Student: The target is a DUF6292 family protein from Pseudonocardiaceae, with this sequence: MDADTFDRGLRAYVTAVARALGVGEESTTVDSTVPASAYLALDGTPPAFPDRELALLWDERHGWAAAVETHSGEDLLVLGYLDPA
The binder is a nanobody, numbered straight along its chain, and it starts as: QVQLVETGGGLVQAGGSLRLSCAASGNISNALLLGWFRQAPGKQRELVAAIIKVLGTFYADSVKGRFTISRDNTKGSVYLQMNSLKPEDTAVYYCAASMKTASGRWYDYWGRGTQVTVSS

Predicted complex (target, then binder):
Amino acid sequence: MDADTFDRGLRAYVTAVARALGVGEESTTVDSTVPASAYLALDGTPPAFPDRELALLWDERHGWAAAVETHSGEDLLVLGYLDPA
Amino acid sequence: QVQLVETGGGLVQAGGSLRLSCAASGNISNALLLGWFRQAPGKQRELVAAIIKVLGTFYADSVKGRFTISRDNTKGSVYLQMNSLKPEDTAVYYCAASMKTASGRWYDYWGRGTQVTVSS
């Protein structure tokens, strides 16, 4: 599979996930370079960590993870990876 | 509006089991996150287990292999089966749901919590 086909496939997948979650495509970021990853901002969540936003991360090796912004807003704190549905 | 009510907490010896239940008074079928948090005295509230819509289930490392989250969409209920309990699991456990309102805004619903106490 060439890089352009992989990139389009990954973007289509992340878009489909975002749509199913009720999140706009503008809240997604995809990086198809190896190892591939994606980020999906949820813009609100249960306040497990006050003043932080929940995000979903994907990487091609581990799948989806739940994460929150750090207090600085520069990085994400990974809470853990999901067991697939 | 949604109301969440937890039941099933109590006192149990280490190594024992409890099953927590969370009854919802409204429709939670489209919740993005549906799950359980806990807060021990003097500690911050932590996410214990959750069903993430479409994607799967999350478990905190401290409970993996011991706790199982499940739901009954017919009843609108969420469960937490807690096995091999340890004193470190002592906390108030809260059921929570995160969902989009009719206005398109994300909103969190929380239960009042149920106490789980694990004696050594």

Tutor: Every structure and every binding effect here comes from computer models, not from measurements, so take each one as a prediction.

Student: Round one puts lysine in place of Gly56, in CDR2. Is binding to the target diminished in that variant?

Tutor: Yes, it is predicted to be greatly diminished, so the starting design stays the baseline. Gly56 sits lightly against the target's Asp83, Pro84 and Ala85. With Lys56, the model finds no placement it trusts. A likely reason is the charge arriving beside Pro84 and Ala85, which Asp83's opposite charge evidently doesn't offset.

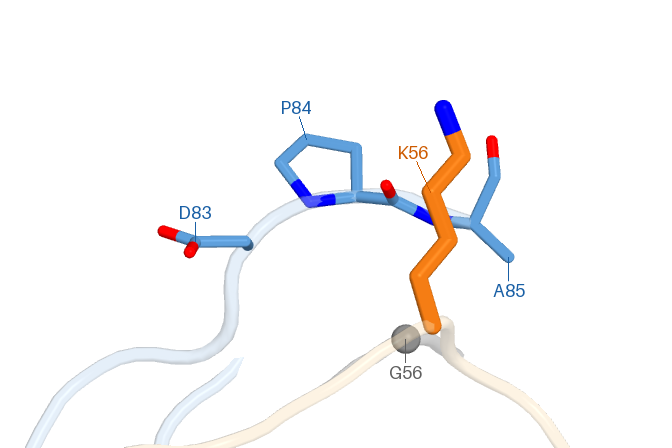
Lysine in place of Gly56, laid onto the earlier design's pose, near the target's Asp83, Pro84 and Ala85; the old side chain is gray, the new one orange and the target's residues blue. In every panel, a dashed line is a polar contact in that particular model; only those that persist from model to model count as bonds in the text.

Student: Next is glutamate in place of Leu33, in CDR1. Does the variant still hold onto the target as well as before?

Tutor: No, it is predicted to hold on far less well, and the baseline is unchanged. Leu33 makes only slight contact with the target's Leu54, yet with Glu33 the modelled complex loses its reliable pose. Probably a negative charge is a poor neighbor for a greasy leucine.

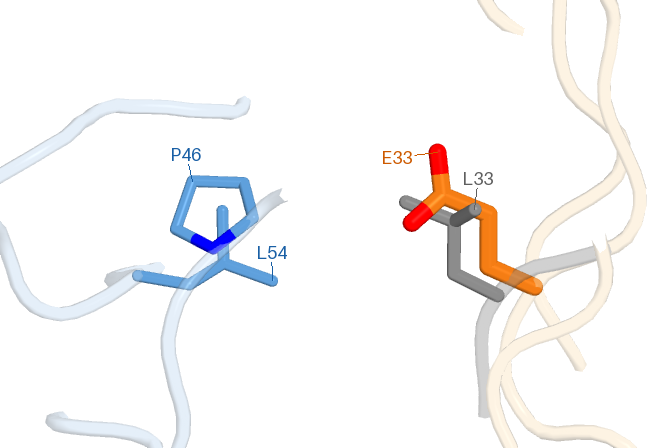
Glutamate in place of Leu33, with the target's Pro46 and Leu54.

Student: Round three changes three CDR2 neighbors: phenylalanine in place of Leu55, arginine in place of Gly56 and glycine in place of Thr57. Where does this land relative to the baseline?

Tutor: Far below it, by prediction, so nothing carries forward. In the baseline, Leu55 packs against the target's Val17, Leu56, Trp64 and Leu82, and its backbone hydrogen-bonds with the backbone of Ala85. Thr57 makes a similar backbone pairing with Asp83, while Gly56 lies lightly between them. None of these contacts can be placed reliably afterwards. Arg56 brings a positive charge, as Lys56 did, but the three swaps can't be judged separately.

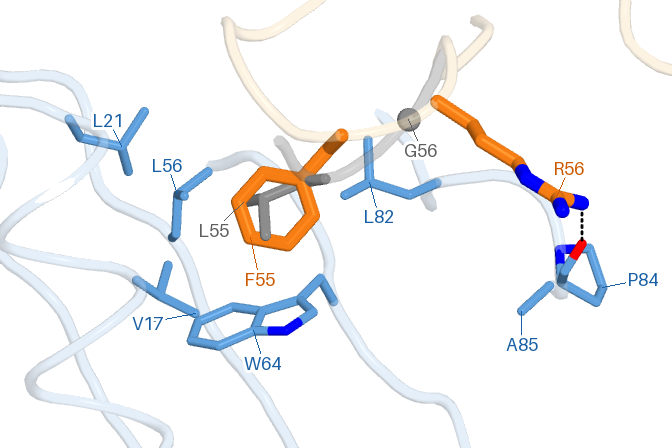
Phenylalanine in place of Leu55 and arginine in place of Gly56, with the target's Val17, Leu21, Leu56, Trp64, Leu82, Pro84 and Ala85.

Student: What happens to binding if we go with arginine in place of Leu55 and lysine in place of Phe58, both in CDR2?

Tutor: It is predicted to get much weaker, and the baseline stands. Leu55 has the apolar contacts we just met, and Phe58 packs on the target's Leu79, Gly80 and Leu82. The model can't settle on a pose for the double variant. The likely trouble is two positive charges where the target offers mainly apolar surface, though the pair doesn't show which matters more.

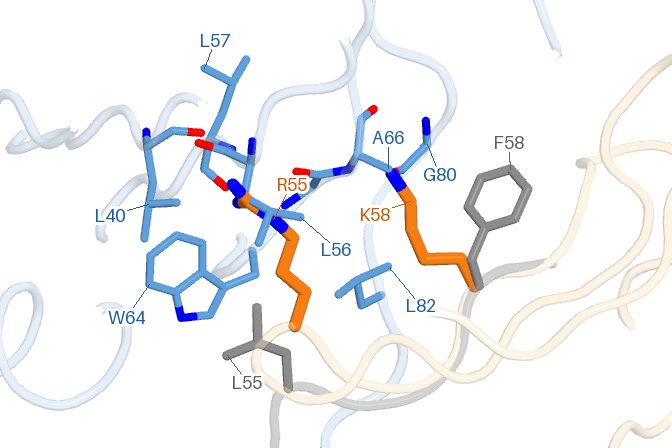
Arginine in place of Leu55 and lysine in place of Phe58, laid onto the earlier design's pose, with the target's Leu40, Leu56, Leu57, Trp64, Ala65, Ala66, Gly80 and Leu82.

Student: Round five combines glutamate in place of Ile52, alanine in place of Gly56 and glutamate in place of Asp108, the last of these in CDR3. Would that hurt how the binder sticks to the target?

Tutor: Yes, it's predicted to hurt badly, so the baseline holds. Ile52 packs on the target's Leu82, and Asp108 rests against Thr45, Pro46 and Pro47. No dependable pose remains to show what replaces those contacts. Glu52 would put a charge against Leu82, which is one plausible cause, but three swaps moved together.

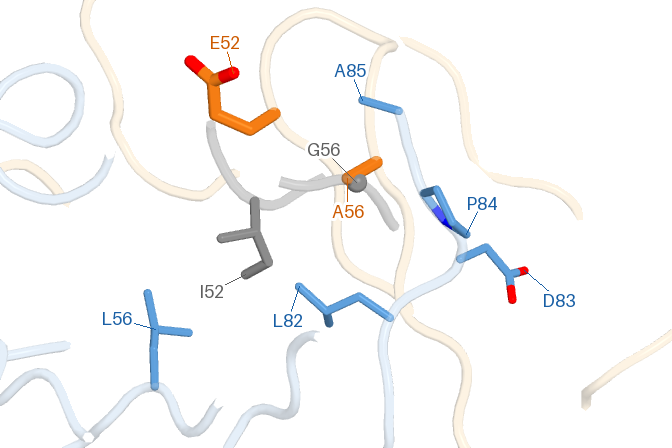
Glutamate in place of Ile52 and alanine in place of Gly56, laid onto the earlier design's pose, with the target's Leu56, Leu82, Asp83, Pro84 and Ala85.

Student: Now glutamate in place of Asp108 on its own. Is binding diminished?

Tutor: No, it is predicted to be enhanced, and Glu108 joins the baseline. Asp108 touches the target's Thr45, Pro46 and Pro47; Glu108 keeps the first two and loses Pro47. The contacts therefore don't explain the gain. The swap does keep the negative charge while lengthening the side chain. It also suggests that round five's trouble came from position 52, position 56 or both.

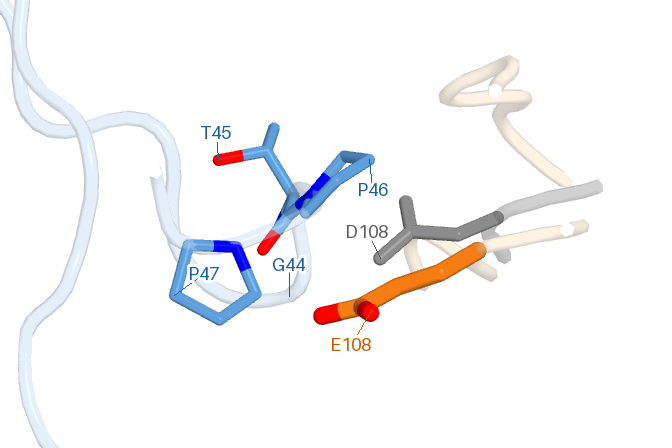
Glutamate in place of Asp108, with the target's Gly44, Thr45, Pro46 and Pro47.

Student: From that baseline, round seven takes tyrosine in place of Leu55, threonine in place of Gly56 and arginine in place of Ser98, in CDR3. Does it hold on as well as before?

Tutor: No, the prediction is a much poorer hold, and the baseline stays put. Leu55 packs on the target's Val17, Leu56, Trp64 and Leu82, and Ser98 sits against Thr45 and Pro46. Afterwards the model has no convincing arrangement. All three replacements are bulkier and polar, which may suit these spots poorly, but no single one can be blamed.

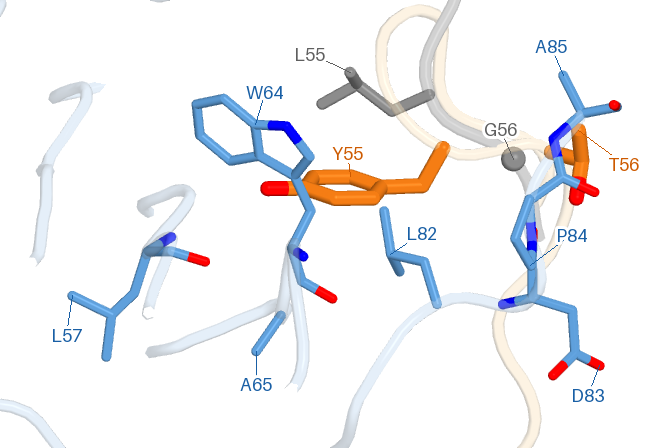
Tyrosine in place of Leu55 and threonine in place of Gly56, laid onto the earlier design's pose, with the target's Leu57, Trp64, Ala65, Leu82, Asp83, Pro84 and Ala85.

Student: Round eight stays in CDR3: tryptophan in place of Ser98 and phenylalanine in place of Glu108. Where does it land?

Tutor: Well below the baseline, according to the model, so neither swap is kept. Ser98 and Glu108 both pack on the target's Thr45 and Pro46. With two large aromatics instead, the pose is no longer trustworthy. Crowding is a reasonable guess, though losing Glu108's charge could matter too.

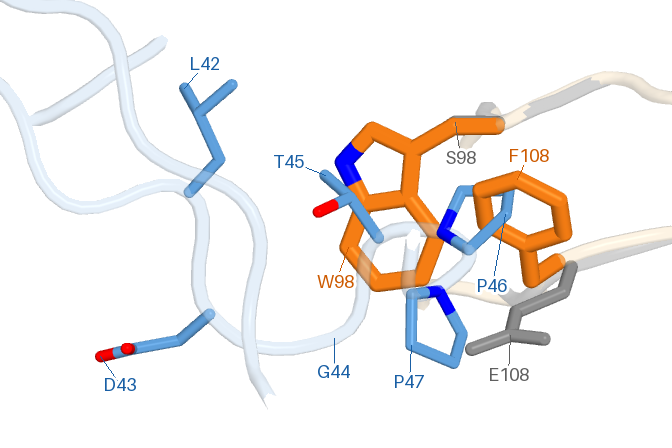
Tryptophan in place of Ser98 and phenylalanine in place of Glu108, laid onto the earlier design's pose, with the target's Leu42, Asp43, Gly44, Thr45, Pro46 and Pro47.

Student: What happens if we go with just tyrosine in place of Ser98?

Tutor: Binding is predicted to become much weaker, and the baseline remains. This swap stands alone, so the result belongs to position 98. Small Ser98 fits against the target's Thr45 and Pro46; Tyr98 leaves the complex without a credible pose. Size is the likeliest objection.

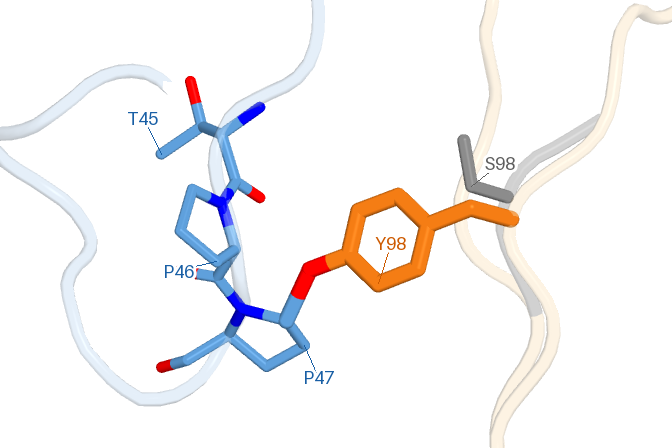
Tyrosine in place of Ser98, with the target's Thr45, Pro46 and Pro47.

Student: Round ten returns to CDR2, with phenylalanine in place of Gly56 and arginine in place of Tyr59. Would that hurt binding?

Tutor: No, it should help, by prediction, and both swaps move into the baseline. Gly56 had only light contact with the target's Asp83, Pro84 and Ala85, whereas Phe56 packs on Val17, Leu21, Leu56, Trp64 and Leu82. Tyr59 grazed Asp83; Arg59 forms a salt bridge with it. An aromatic on apolar surface and a pair of opposite charges both make sense, but their shares can't be separated. The binder also shifts: Leu55 now packs on Leu21, while Lys53 loses a hydrogen bond to the backbone of Ala20.

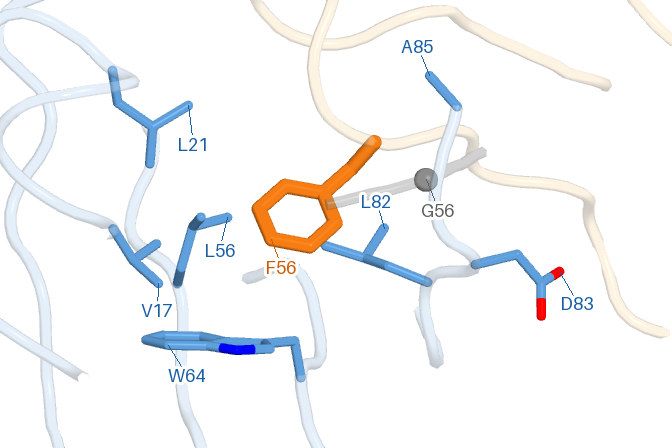
Phenylalanine in place of Gly56, with the target's Val17, Leu21, Leu56, Trp64, Leu82, Asp83 and Ala85.

Student: Next come glutamine in place of Leu33, valine in place of Ile52 and threonine in place of Ser98. Is binding diminished?

Tutor: Yes, and heavily, by prediction; the baseline is unchanged. In the shifted pose, Leu33 packs on the target's Pro47, and Ile52 on Leu54 and Leu82. Ser98 packs on Pro46 and Pro47, and its side chain hydrogen-bonds to the backbone of Thr45. The model can't say with confidence where the replacements go. Polar Gln33 against Pro47 is one possible fault, but the other two swaps can't be cleared.

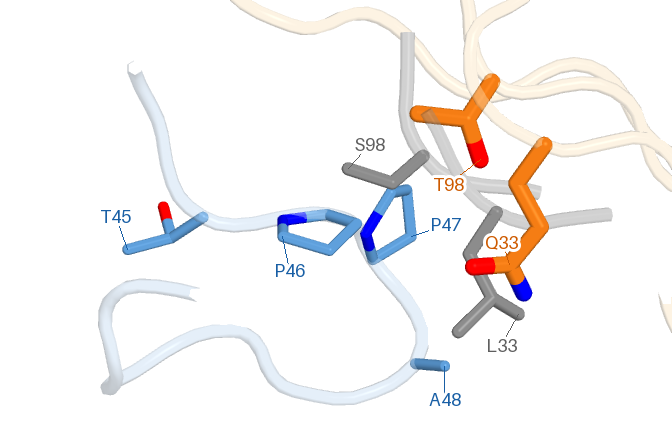
Threonine in place of Ser98 and glutamine in place of Leu33, with the target's Thr45, Pro46, Pro47 and Ala48.

Student: Does the binder hold on as well with tyrosine in place of both Leu33 and Phe58?

Tutor: No, it is expected to hold on far less well, so both original residues stay. Leu33 packs on the target's Pro47, and Phe58 on Leu79, Gly80 and Leu82. The modelled pose becomes unreliable. Each tyrosine brings a polar hydroxyl to a largely apolar spot, which may be the problem, but the pair leaves open which swap does the damage.

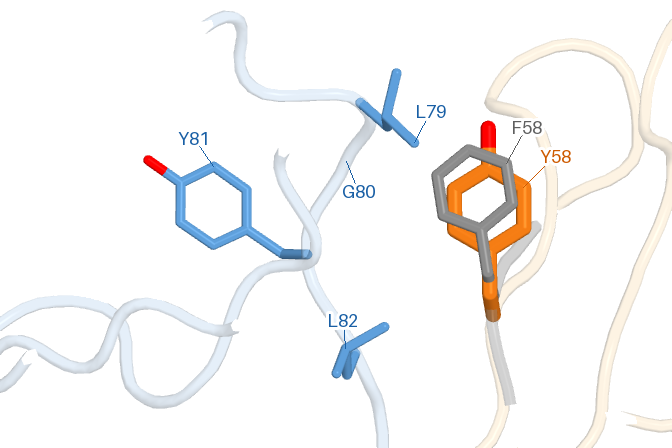
Tyrosine in place of Phe58, with the target's Leu79, Gly80, Tyr81 and Leu82.

Student: Round thirteen has glycine in place of Phe56 and aspartate in place of Glu108, with Arg59 kept. Where does it land?

Tutor: Below the baseline, by prediction, though not drastically, so Phe56 and Glu108 stay. Gly56 gives up Phe56's packing on the target's Val17, Leu21, Leu56, Trp64 and Leu82 for light touches on Asp83, Pro84 and Ala85. Glu108 had packed on Pro47, with its side chain hydrogen-bonded to the backbone of Ala48; Asp108 instead packs on Thr45, Pro46 and Pro47. Lys53 regains its bond to Ala20's backbone. Losing the apolar ring probably costs something, but the two swaps aren't separated.

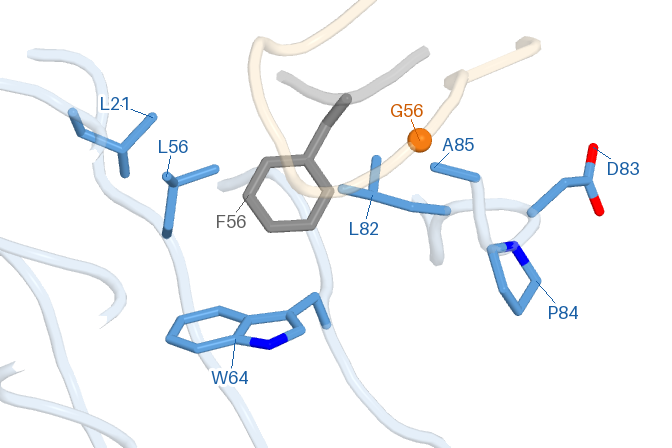
Glycine in place of Phe56, with the target's Leu21, Leu56, Trp64, Leu82, Asp83, Pro84 and Ala85.

Student: What happens to binding with threonine in place of Trp106 and glutamine in place of Tyr107, both in CDR3?

Tutor: It is predicted to improve, and both swaps are carried forward. Trp106 packed on the target's Asp43 and Gly44. Thr106 packs on Thr45 instead, and its side chain hydrogen-bonds to that residue's backbone. Lys100 also gains a side-chain hydrogen bond to the backbone of Asp43. The new polar contacts may help; position 107 has no steady target contact before or after, so its part is unclear.

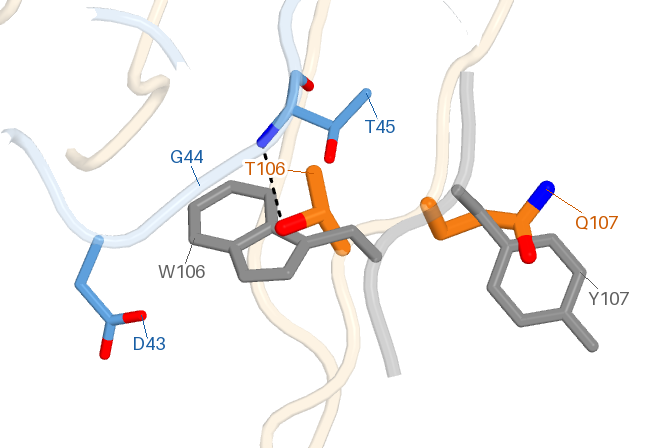
Threonine in place of Trp106 and glutamine in place of Tyr107, with the target's Asp43, Gly44 and Thr45.

Student: And glycine in place of Phe58 with phenylalanine in place of Thr106: would that hurt?

Tutor: Yes, it's predicted to hurt severely, and the baseline stays. Phe58's packing on the target's Leu79, Gly80 and Leu82 shrinks to faint contact between Gly58 and Tyr81 and Leu82. Phe106 returns to Asp43 and Gly44, without Thr106's hydrogen bond, and Lys100 loses its hydrogen bond and salt bridge with Asp43. The lost aromatic surface at 58 is a likely factor, but not an isolated one.

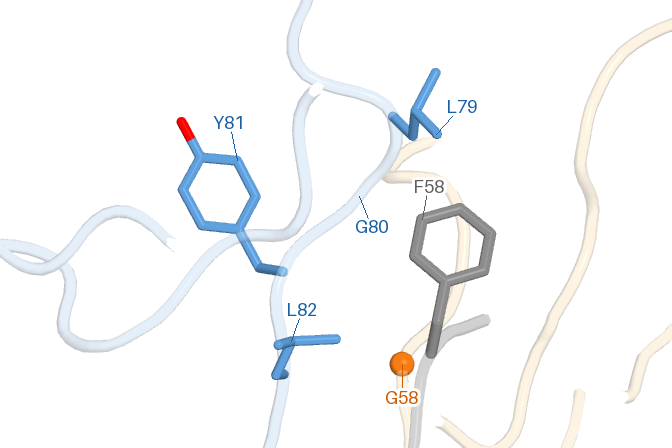
Glycine in place of Phe58, with the target's Leu79, Gly80, Tyr81 and Leu82.

Student: Round sixteen uses valine in place of Leu55, alanine in place of Thr57 and aspartate in place of Thr101, in CDR3. Is binding diminished?

Tutor: No, the model has it enhanced, and all three swaps join the baseline. Leu55 packed on the target's Leu21; Val55 packs on Ala20 and Leu21 and keeps the backbone pairing with Ala85. Ala57 keeps its own backbone pairing with Asp83 but drops Thr57's packing on Ala85, which Ile51 picks up. Position 101 has no steady target contact either way. Since the side-chain hydrogen bonds from Lys100 and Thr106 disappear, the contacts don't clearly account for the gain.

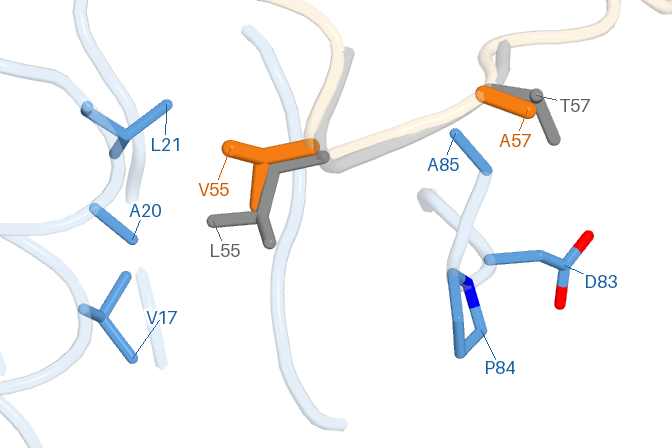
Valine in place of Leu55 and alanine in place of Thr57, with the target's Val17, Ala20, Leu21, Asp83, Pro84 and Ala85.

Student: Round seventeen has arginine in place of Leu32, in CDR1, asparagine in place of Val55 and proline in place of Phe56. Does it hold on as well?

Tutor: No, far less well, by prediction, so the baseline is kept. Leu32 packs on the target's Leu42, Gly44, Thr45 and Leu54. Val55 and Phe56 hold the CDR2 contacts already described. No believable pose survives the changes. Charged Arg32 and polar Asn55 both look poorly matched to apolar neighbors, but the blame can't be divided.

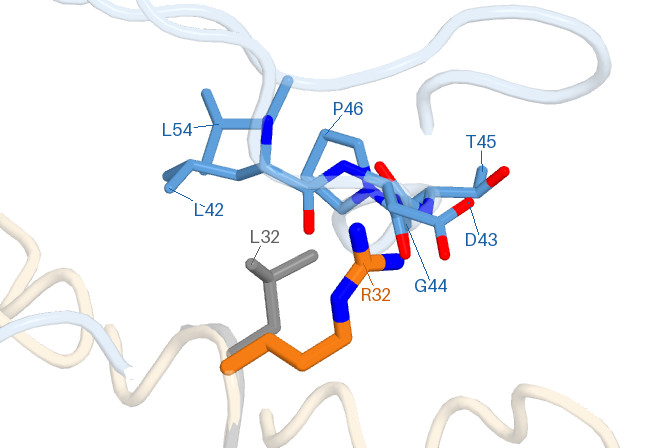
Arginine in place of Leu32, laid onto the earlier design's pose, with the target's Leu42, Asp43, Gly44, Thr45, Pro46 and Leu54.

Student: So which design is best overall?

Tutor: The baseline left standing after round sixteen, predicted to bind far better than the start. It carries Val55, Phe56, Ala57, Arg59, Asp101, Thr106, Gln107 and Glu108. Its sequence is: QVQLVETGGGLVQAGGSLRLSCAASGNISNALLLGWFRQAPGKQRELVAAIIKVVFAFRADSVKGRFTISRDNTKGSVYLQMNSLKPEDTAVYYCAASMKDASGRTQEYWGRGTQVTVSS

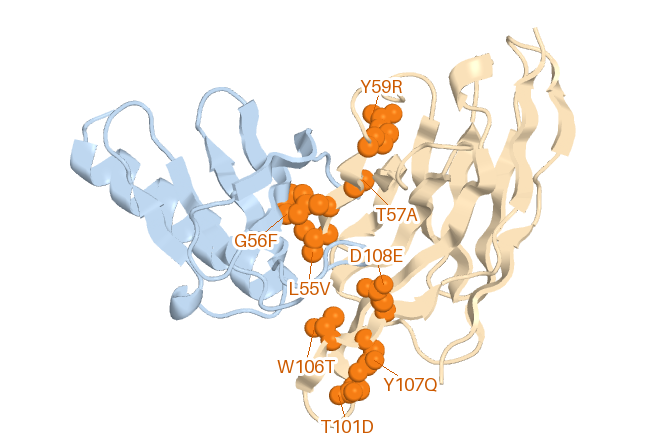
The whole final complex, with the target in pale blue, the binder in pale orange and the side chains that differ from the start as orange spheres.

Student: What does this target want from a binder?

Tutor: The predictions favor an apolar CDR2 set against the target's Val17, Leu21, Leu56, Trp64, Leu79 and Leu82. Phe56 and Phe58 do most of that packing. Lysine at 56 fails by itself, and lysine, tyrosine and glycine at 58 appear only in combinations that fail. At 55, a modest aliphatic residue looks best: valine belongs to the best design, while the charged, polar and aromatic choices all sit in failing sets. The backbone pairings of 55 with Ala85 and 57 with Asp83 are worth preserving.

Student: And outside that patch?

Tutor: Keep Leu32 and Leu33 apolar; glutamate at 33 fails alone. Keep Ser98 small beside Thr45, Pro46 and Pro47, since tyrosine there fails alone and even threonine sits in a failing set. Glutamate is favored over aspartate at 108, a swap tested singly. Put positive charge where the target is negative: Arg59 meets Asp83 and Lys100 meets Asp43. Thr106 looks better than a large aromatic, though only from paired swaps. Above all, the predictions advise against placing charge on the apolar patch or bulk at position 98.